Client: The target is an ArsR/SmtB family transcription factor from Agrobacterium: MITTASGPTIARIAFLMGDVARATILAALMSGKSLTAGELARIAGVSPQTSSGHLSKLLEARLVEVERQGRFHYYRLASSEVADALEALSIVAASRPTKFFRPGPKDTQLRLARTCYDHLAGKLGLAIADALQEREAIVVKEGSAFVTNFGHDFLADFGVDVHAGKRSKPLCKTCLDWSERRHHFSGRVGTSLLNRMLDLKWIKRVDQSRAVSVLPTGEQGLLKVFGVRVSDLRDQPSSTL

The starting minibinder is: SEPDFDAMSPEEQAEYMGQELLDDLMKYYNQMKEDGYDVTEEDKEALEYLAEKMGNLYLAILEAEEAEAQ

Backbone model:
Amino acid sequence: MITTASGPTIARIAFLMGDVARATILAALMSGKSLTAGELARIAGVSPQTSSGHLSKLLEARLVEVERQGRFHYYRLASSEVADALEALSIVAASRPTKFFRPGPKDTQLRLARTCYDHLAGKLGLAIADALQEREAIVVKEGSAFVTNFGHDFLADFGVDVHAGKRSKPLCKTCLDWSERRHHFSGRVGTSLLNRMLDLKWIKRVDQSRAVSVLPTGEQGLLKVFGVRVSDLRDQPSSTL
Amino acid sequence: SEPDFDAMSPEEQAEYMGQELLDDLMKYYNQMKEDGYDVTEEDKEALEYLAEKMGNLYLAILEAEEAEAQ
């Protein structure tokens, strides 16, 4: 035993995520939707009593949250960090680490643009991160991301409210895009950029998918504001290994 | 004297546990490579990614517990 008092907590998290029914429940919540215990029981293929037991364990471990609305209890992932850990586990479990969110022929849309729980990912997310760095709006030093004074003004002019969202969430973080081996931005900035582009109708979510469609207004706006030409991204080859 | 684990800040504790996990995963990776399994650089990177994300999750849980206690 080389674990300390905190070691059982990591082992407990891994143990809880390793059960088939609990993994299925967590995967169902990856979209960011809140679901009832009954809905989760059906999705996991278990009895309501078994589902309730699993949800109690996930709550205790802070992997999910619950909100009561009238007589119903709705569950969601406790944080984006839970979603990130689930993604990482899925990549390892697949034995094909470059393919988790990399589309096959049918999934070209996912490679172009998708959500990573609460921020933009894929070739588009990377292109925006590059544009922000080229403009010196965001500076990356030693793995940390910092929004400059120019960056605050630039984001505010775009309508990004960096004060929105949870105060405990970092302002800006780098997030490795596993399939492209490059970093996009997360944190409050990443979330606000995603929400702003949705509000502007530059992008829309694809139903029942993590894919994001870029609309014609978004193609023009991305070029005008960020210097990002979406047609160039569609022609980009996948990263080589 | 060096501070013990329980004296570390939540950020220091998460970094320590993430590094411990990474070290264990790299030991596993290197053993598979030495045993002749067809492991790749992408497999190594996936394990590094896992260690990073588990460390981040652990920190988020510690911070949530600290906020609840206040």

Consultant: All structures and binding changes discussed here are computational predictions, not observations.

Client: What happens with Glu45 to Tyr, Ala60 to His and Glu65 to Gln in the binder?

Consultant: Predicted affinity decreases. Tyr45 lies against the target's Trp178 and Arg181, and His60 hydrogen-bonds to its Ser79. However, neutral side chains at 45 and 65 give up salt bridges to target Arg181 and Arg62, which may outweigh those gains.

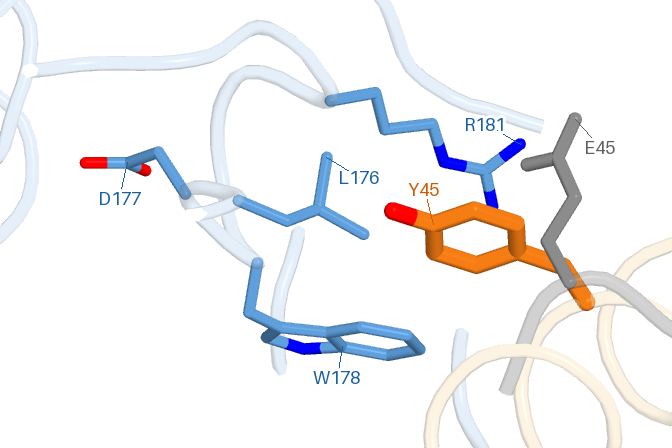
Glu45 to Tyr near target Trp178 and Arg181, with the old side chain gray, the new one orange and target residues blue. Dashes in these pictures mark polar contacts in a single prediction; only those that persist from model to model count as bonds in the text.

Client: And Leu47 to Ile with Met54 to Ser?

Consultant: This mutant badly underperforms in silico, with no reliable binding pose. In the parent, still the starting design, these helix 2 residues touch target Val92 and Ile13. Small, polar serine probably cannot replace methionine's hydrophobic contact, though isoleucine may share the blame.

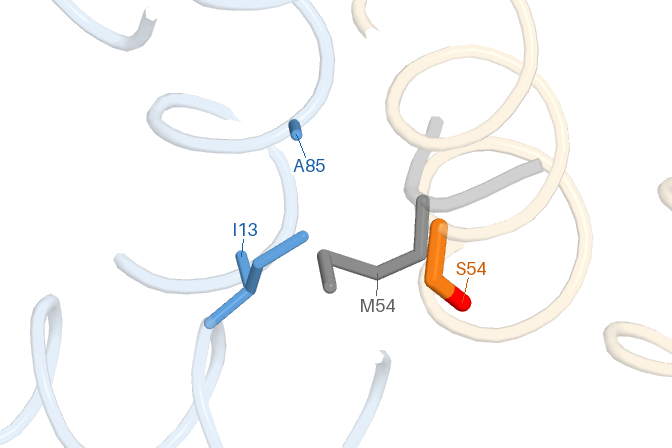
Met54 to Ser beside target Ile13 and Ala85.

Client: What about Ala46 to Ile with Leu47 to Ile?

Consultant: The pair is computed to be highly unfavorable, and its placement is uncertain. Ala46 sits against the target's Trp178, perhaps with little room to grow. Isoleucine also branches close to the backbone, which suits a helix less well than alanine or leucine.

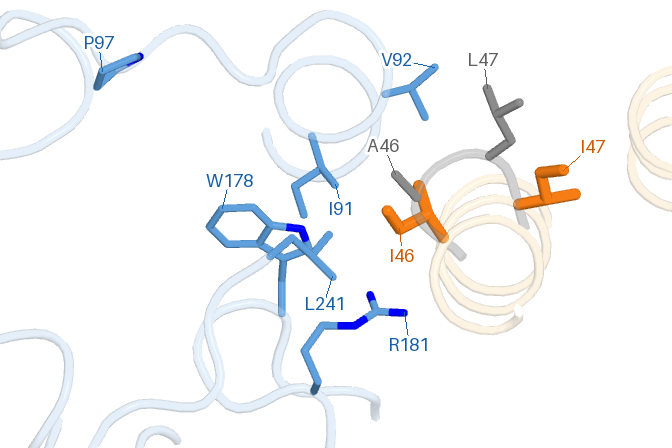
Ala46 to Ile and Leu47 to Ile near target Val92 and Trp178.

Client: How do Leu50 to Glu, Ile61 to Leu and Glu68 to Asp fare?

Consultant: They are predicted to be strongly deleterious, leaving no dependable pose. Leu50 nestles among target Ala88, Leu89 and Val92, where burying a charge is probably costly. The other substitutions could disturb Ile61's fit against target Ile13 and Glu68's salt bridge to target Arg62.

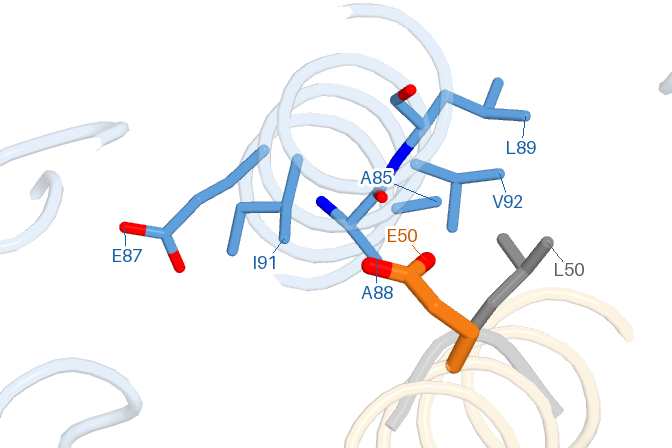
Leu50 to Glu, overlaid on the parent's pose, near target Ala88, Leu89 and Val92.

Client: What does Glu42 to Tyr with Leu47 to Val do?

Consultant: The predicted effect is negative. Tyr42 trades target Pro97 for Pro103, Trp178, Ser179 and Arg181, while the shorter Val47 loses steady contact with target Val92. The binder shifts, separating its Met54 from target Ile13 and its Tyr58 from target Ile10.

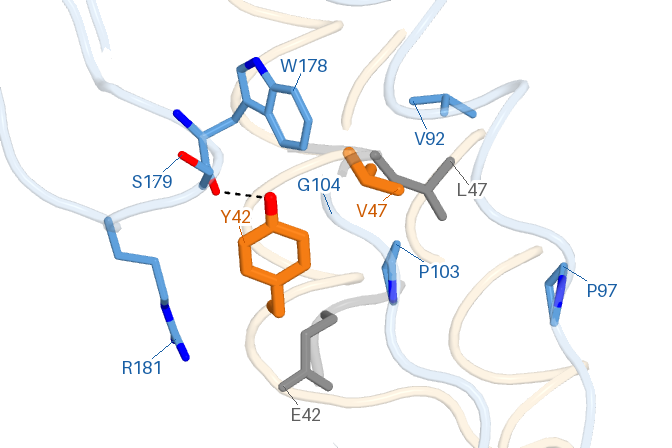
Glu42 to Tyr and Leu47 to Val amid target Val92, Pro97, Pro103 and Trp178.

Client: And Glu42 to Asp, Ala46 to Leu and Lys53 to Arg?

Consultant: Predicted affinity decreases sharply, and no trustworthy pose emerges. The parent's residues meet target Pro97, Trp178, and Asp84 with Ala88, respectively. Both charges are preserved, so shape is the likelier problem, possibly crowding at 46 again.

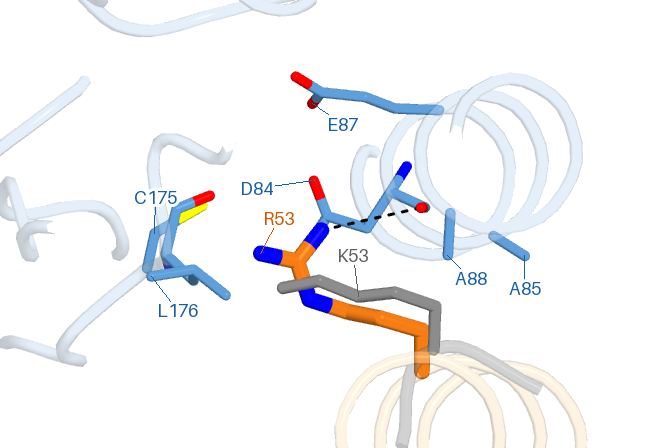
Lys53 to Arg near target Asp84 and Ala88.

Client: What about Leu50 to Met with Tyr58 to Leu?

Consultant: This is predicted to be neutral, so the parent stays. Met50 keeps leucine's target partners, Ala88, Leu89 and Val92. As the pose shifts, Leu58 retains target Thr9 and Ile10 and adds Pro8 and Ile13. Both substitutions preserve hydrophobic contact, which may explain the tolerance.

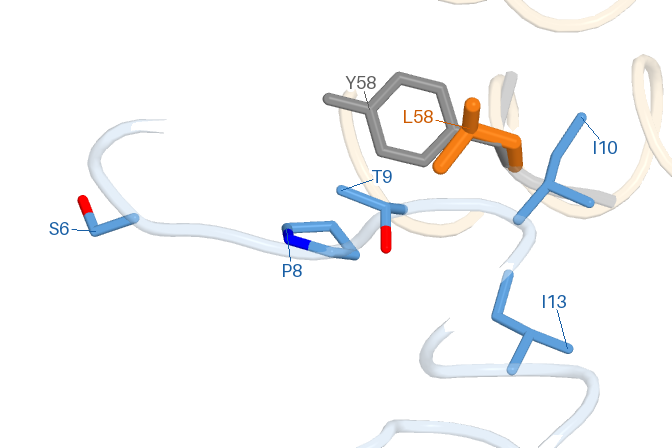
Tyr58 to Leu beside target Pro8, Thr9, Ile10 and Ile13.

Client: How about Asp43 to Asn with Tyr49 to His?

Consultant: The mutant outperforms in silico and becomes the parent. Asp43 has no steady partner, whereas Asn43, whose amide can donate a hydrogen bond, engages the backbone of target Ser95 and touches Pro97. The binder's Tyr29, Met32 and Tyr37 also gather around that proline. His49 loses tyrosine's hydrogen bond to target Glu87 and its contact with Ile91, so the gain plausibly comes from Asn43, though neither substitution is tested alone.

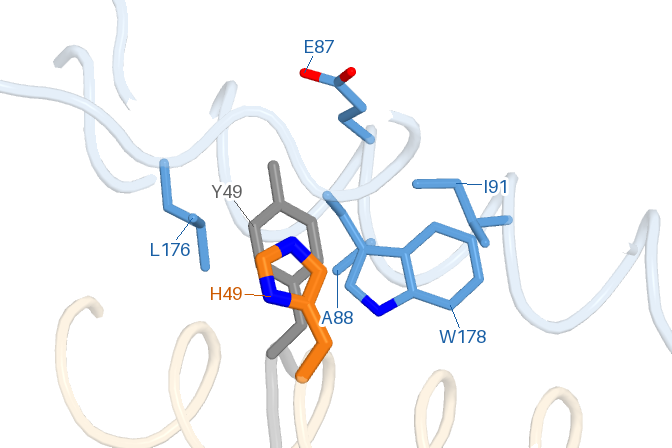
Tyr49 to His near target Glu87, Ala88, Ile91 and Leu176.

Client: What comes of Met17 to Glu, Gly55 to Ala and Ala60 to Val?

Consultant: Predicted affinity increases, and all three carry forward. Glu17, in helix 1, keeps target Ile10 but loses Thr9. Ala55 only grazes target Ile10, and Val60 stays against target Glu81. Elsewhere, binder Met54 gains target Met17, while binder Glu65 loses its salt bridge. These mixed changes do not clearly explain the gain, although replacing glycine with alanine may steady helix 2.

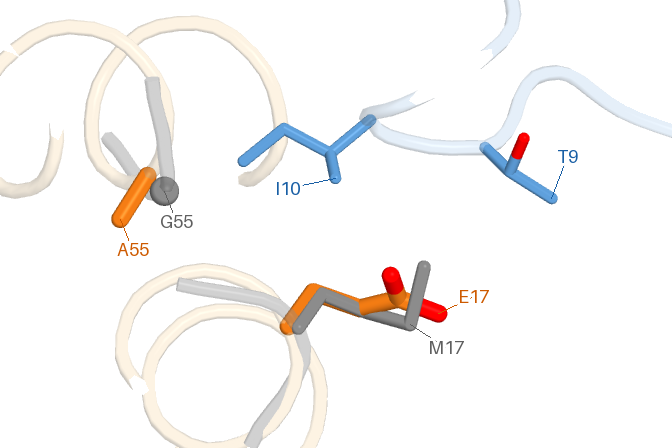
Met17 to Glu and Gly55 to Ala near target Thr9 and Ile10.

Client: And Glu42 to Val, Ala46 to Val and Lys53 to Val?

Consultant: The predicted effect is strongly negative, with no credible pose. Ala46 now rests against target Val92, and Lys53 lies along target Asp84, Ala85 and Ala88. The valines could weaken the helix, crowd position 46 and remove a positive charge beside that aspartate.

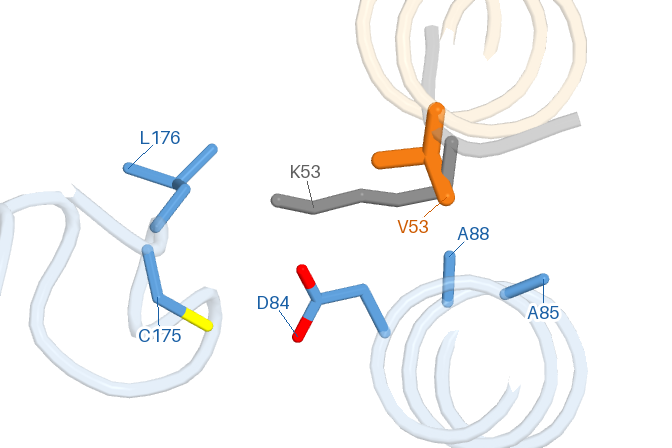
Lys53 to Val beside target Asp84, Ala85 and Ala88.

Client: What about Met54 to Leu, Tyr58 to Phe and Val60 to Lys?

Consultant: These are computed to be very unfavorable, and the binder cannot be placed reliably. Flexible Met54 fits among target Ile10, Ile13, Ala14 and Met17, which branched leucine may match poorly. Tyr58 adjoins that patch and Val60 faces target Glu81, but the three effects cannot be separated.

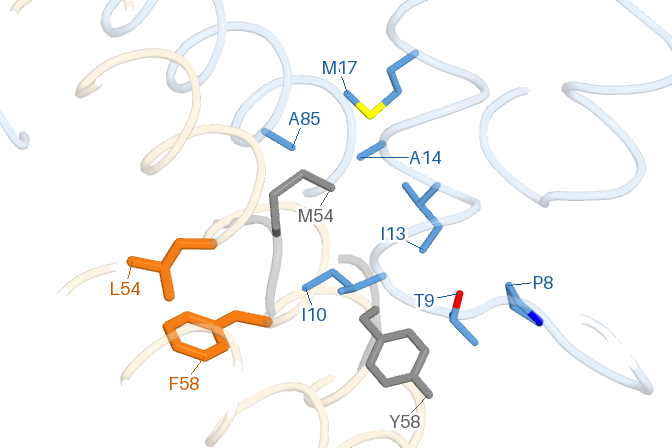
Met54 to Leu and Tyr58 to Phe, overlaid on the parent's pose, near target Ile10, Ile13 and Met17.

Client: How do Asn30 to Asp, His49 to Tyr and Tyr58 to Phe fare?

Consultant: They are predicted to be beneficial, giving a new parent. Longer than histidine, Tyr49 again reaches target Glu87 and Ile91, and it also hydrogen-bonds to the backbone of target Leu176. Phe58 adds target Pro8 to Thr9, Ile10 and Ile13, suggesting that it is not the previous mutant's main problem. Binder Glu17 gains a hydrogen bond to the backbone of target Ile10, while position 30 still has no steady partner.

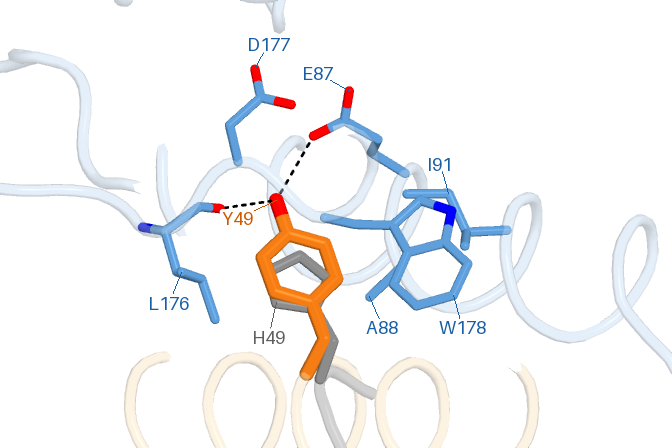
His49 to Tyr among target Glu87, Ile91, Leu176 and Trp178.

Client: And Tyr49 to Phe, Leu62 to Ile and Glu65 to Lys?

Consultant: This mutant underperforms severely in silico, without a convincing pose. Phenylalanine lacks the hydroxyl for Tyr49's hydrogen bonds, yet an earlier improved design manages without them, using histidine. Lys65 may contribute by bringing positive charge beside target Arg62. Leu62 only brushes target Pro8 in the parent.

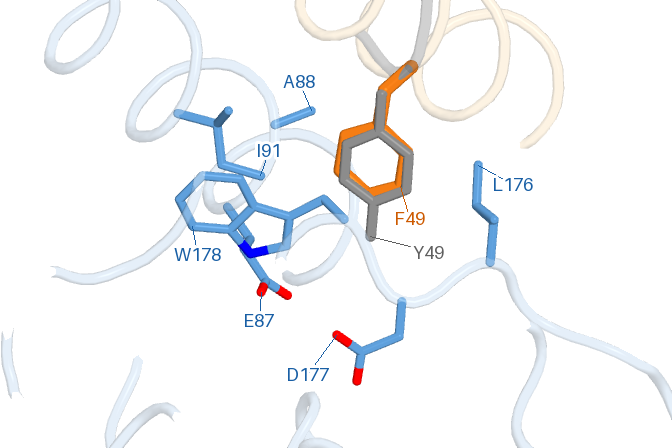
Tyr49 to Phe near target Glu87 and Leu176.

Client: What does Glu17 to Thr with Ile61 to Ala do?

Consultant: Predicted affinity decreases steeply. Thr17 still touches target Ile10 but loses the backbone hydrogen bond and Thr9. Ala61 loses target Arg62 and scarcely reaches Ile13. The pose shifts, pulling binder Met54 off target Ile13 and Ala14, so the shorter side chains seem to undermine neighboring contacts too.

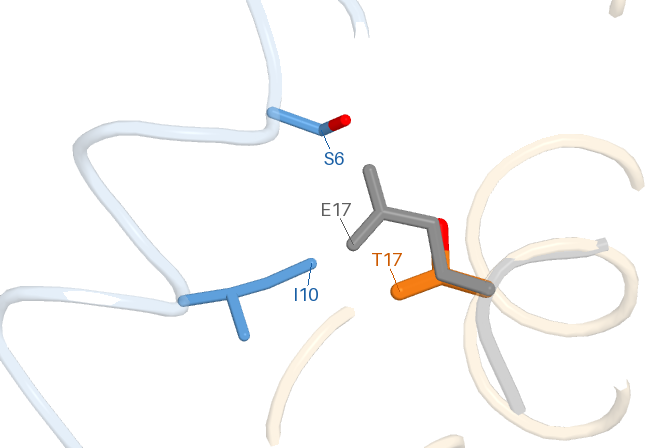
Glu17 to Thr near target Ser6 and Ile10, with the parent overlaid on the new pose.

Client: How about Leu50 to Met with Ala64 to Ile?

Consultant: The pair is predicted to be highly deleterious, and its pose is unresolved. Since Met50 is tolerated against target Ala88, Leu89 and Val92 in an earlier background, suspicion falls on Ile64, which may be too bulky where alanine meets target Arg62.

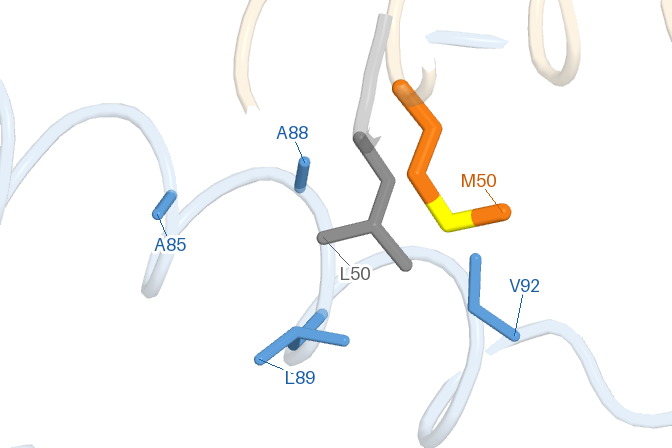
Leu50 to Met among target Ala88, Leu89 and Val92.

Client: And Gly36 to Met, Phe58 to Val and Val60 to Ile?

Consultant: The predicted effect is markedly negative, again without a reliable pose. Valine may be too short to span target Pro8, Thr9, Ile10 and Ile13 as phenylalanine and leucine do. Met36 could strain a binder loop near target Lys99, and Ile60 adds bulk beside target Glu81.

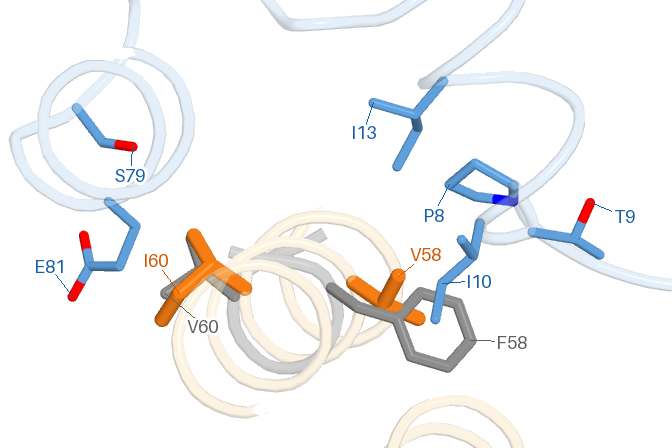
Phe58 to Val and Val60 to Ile near target Pro8, Ile10, Ile13 and Glu81.

Client: Which design comes out best overall?

Consultant: The one carrying Met17 to Glu, Asn30 to Asp, Asp43 to Asn, Gly55 to Ala, Tyr58 to Phe and Ala60 to Val. It far outperforms the start in silico, with a confidently modelled interface: SEPDFDAMSPEEQAEYEGQELLDDLMKYYDQMKEDGYDVTEENKEALEYLAEKMANLFLVILEAEEAEAQ

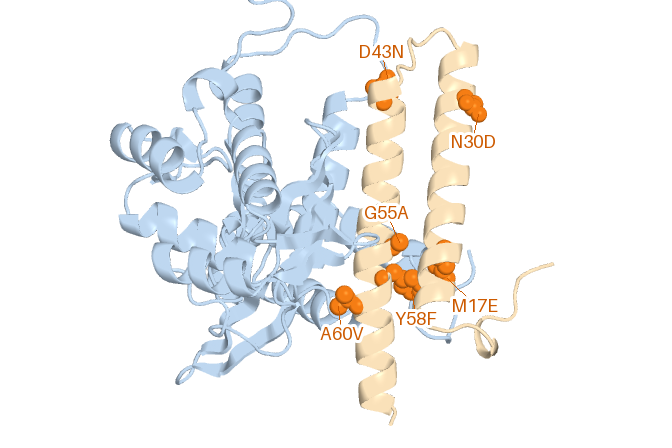
The final complex, with the target pale blue, the binder pale orange and side chains that differ from the start as orange spheres.

Client: So what does this target want from a binder?

Consultant: The predictions favor a hydrophobic face on helix 2: Leu47 and Leu50 against target Val92, Leu57 against target Leu63 and Val82, and Met54, Phe58 and Ile61 around target Ile13. Tyr49 adds hydrogen bonds to target Glu87 and Leu176.

Around that core, they favor Asn43 and Glu17 bonding to the target's backbone, Tyr29, Met32 and Tyr37 around its Pro97, Lys53 beside its Asp84, and glutamates at 42, 45 and 68 pairing with its Arg111, Arg181 and Arg62.

They disfavor enlarging Ala46 or Ala64, going beyond valine at 60, replacing Leu47 with isoleucine or valine, putting charge at 50, and placing small residues at 54, 58 or 61. Because every mutant combines substitutions, each single-position preference remains an inference.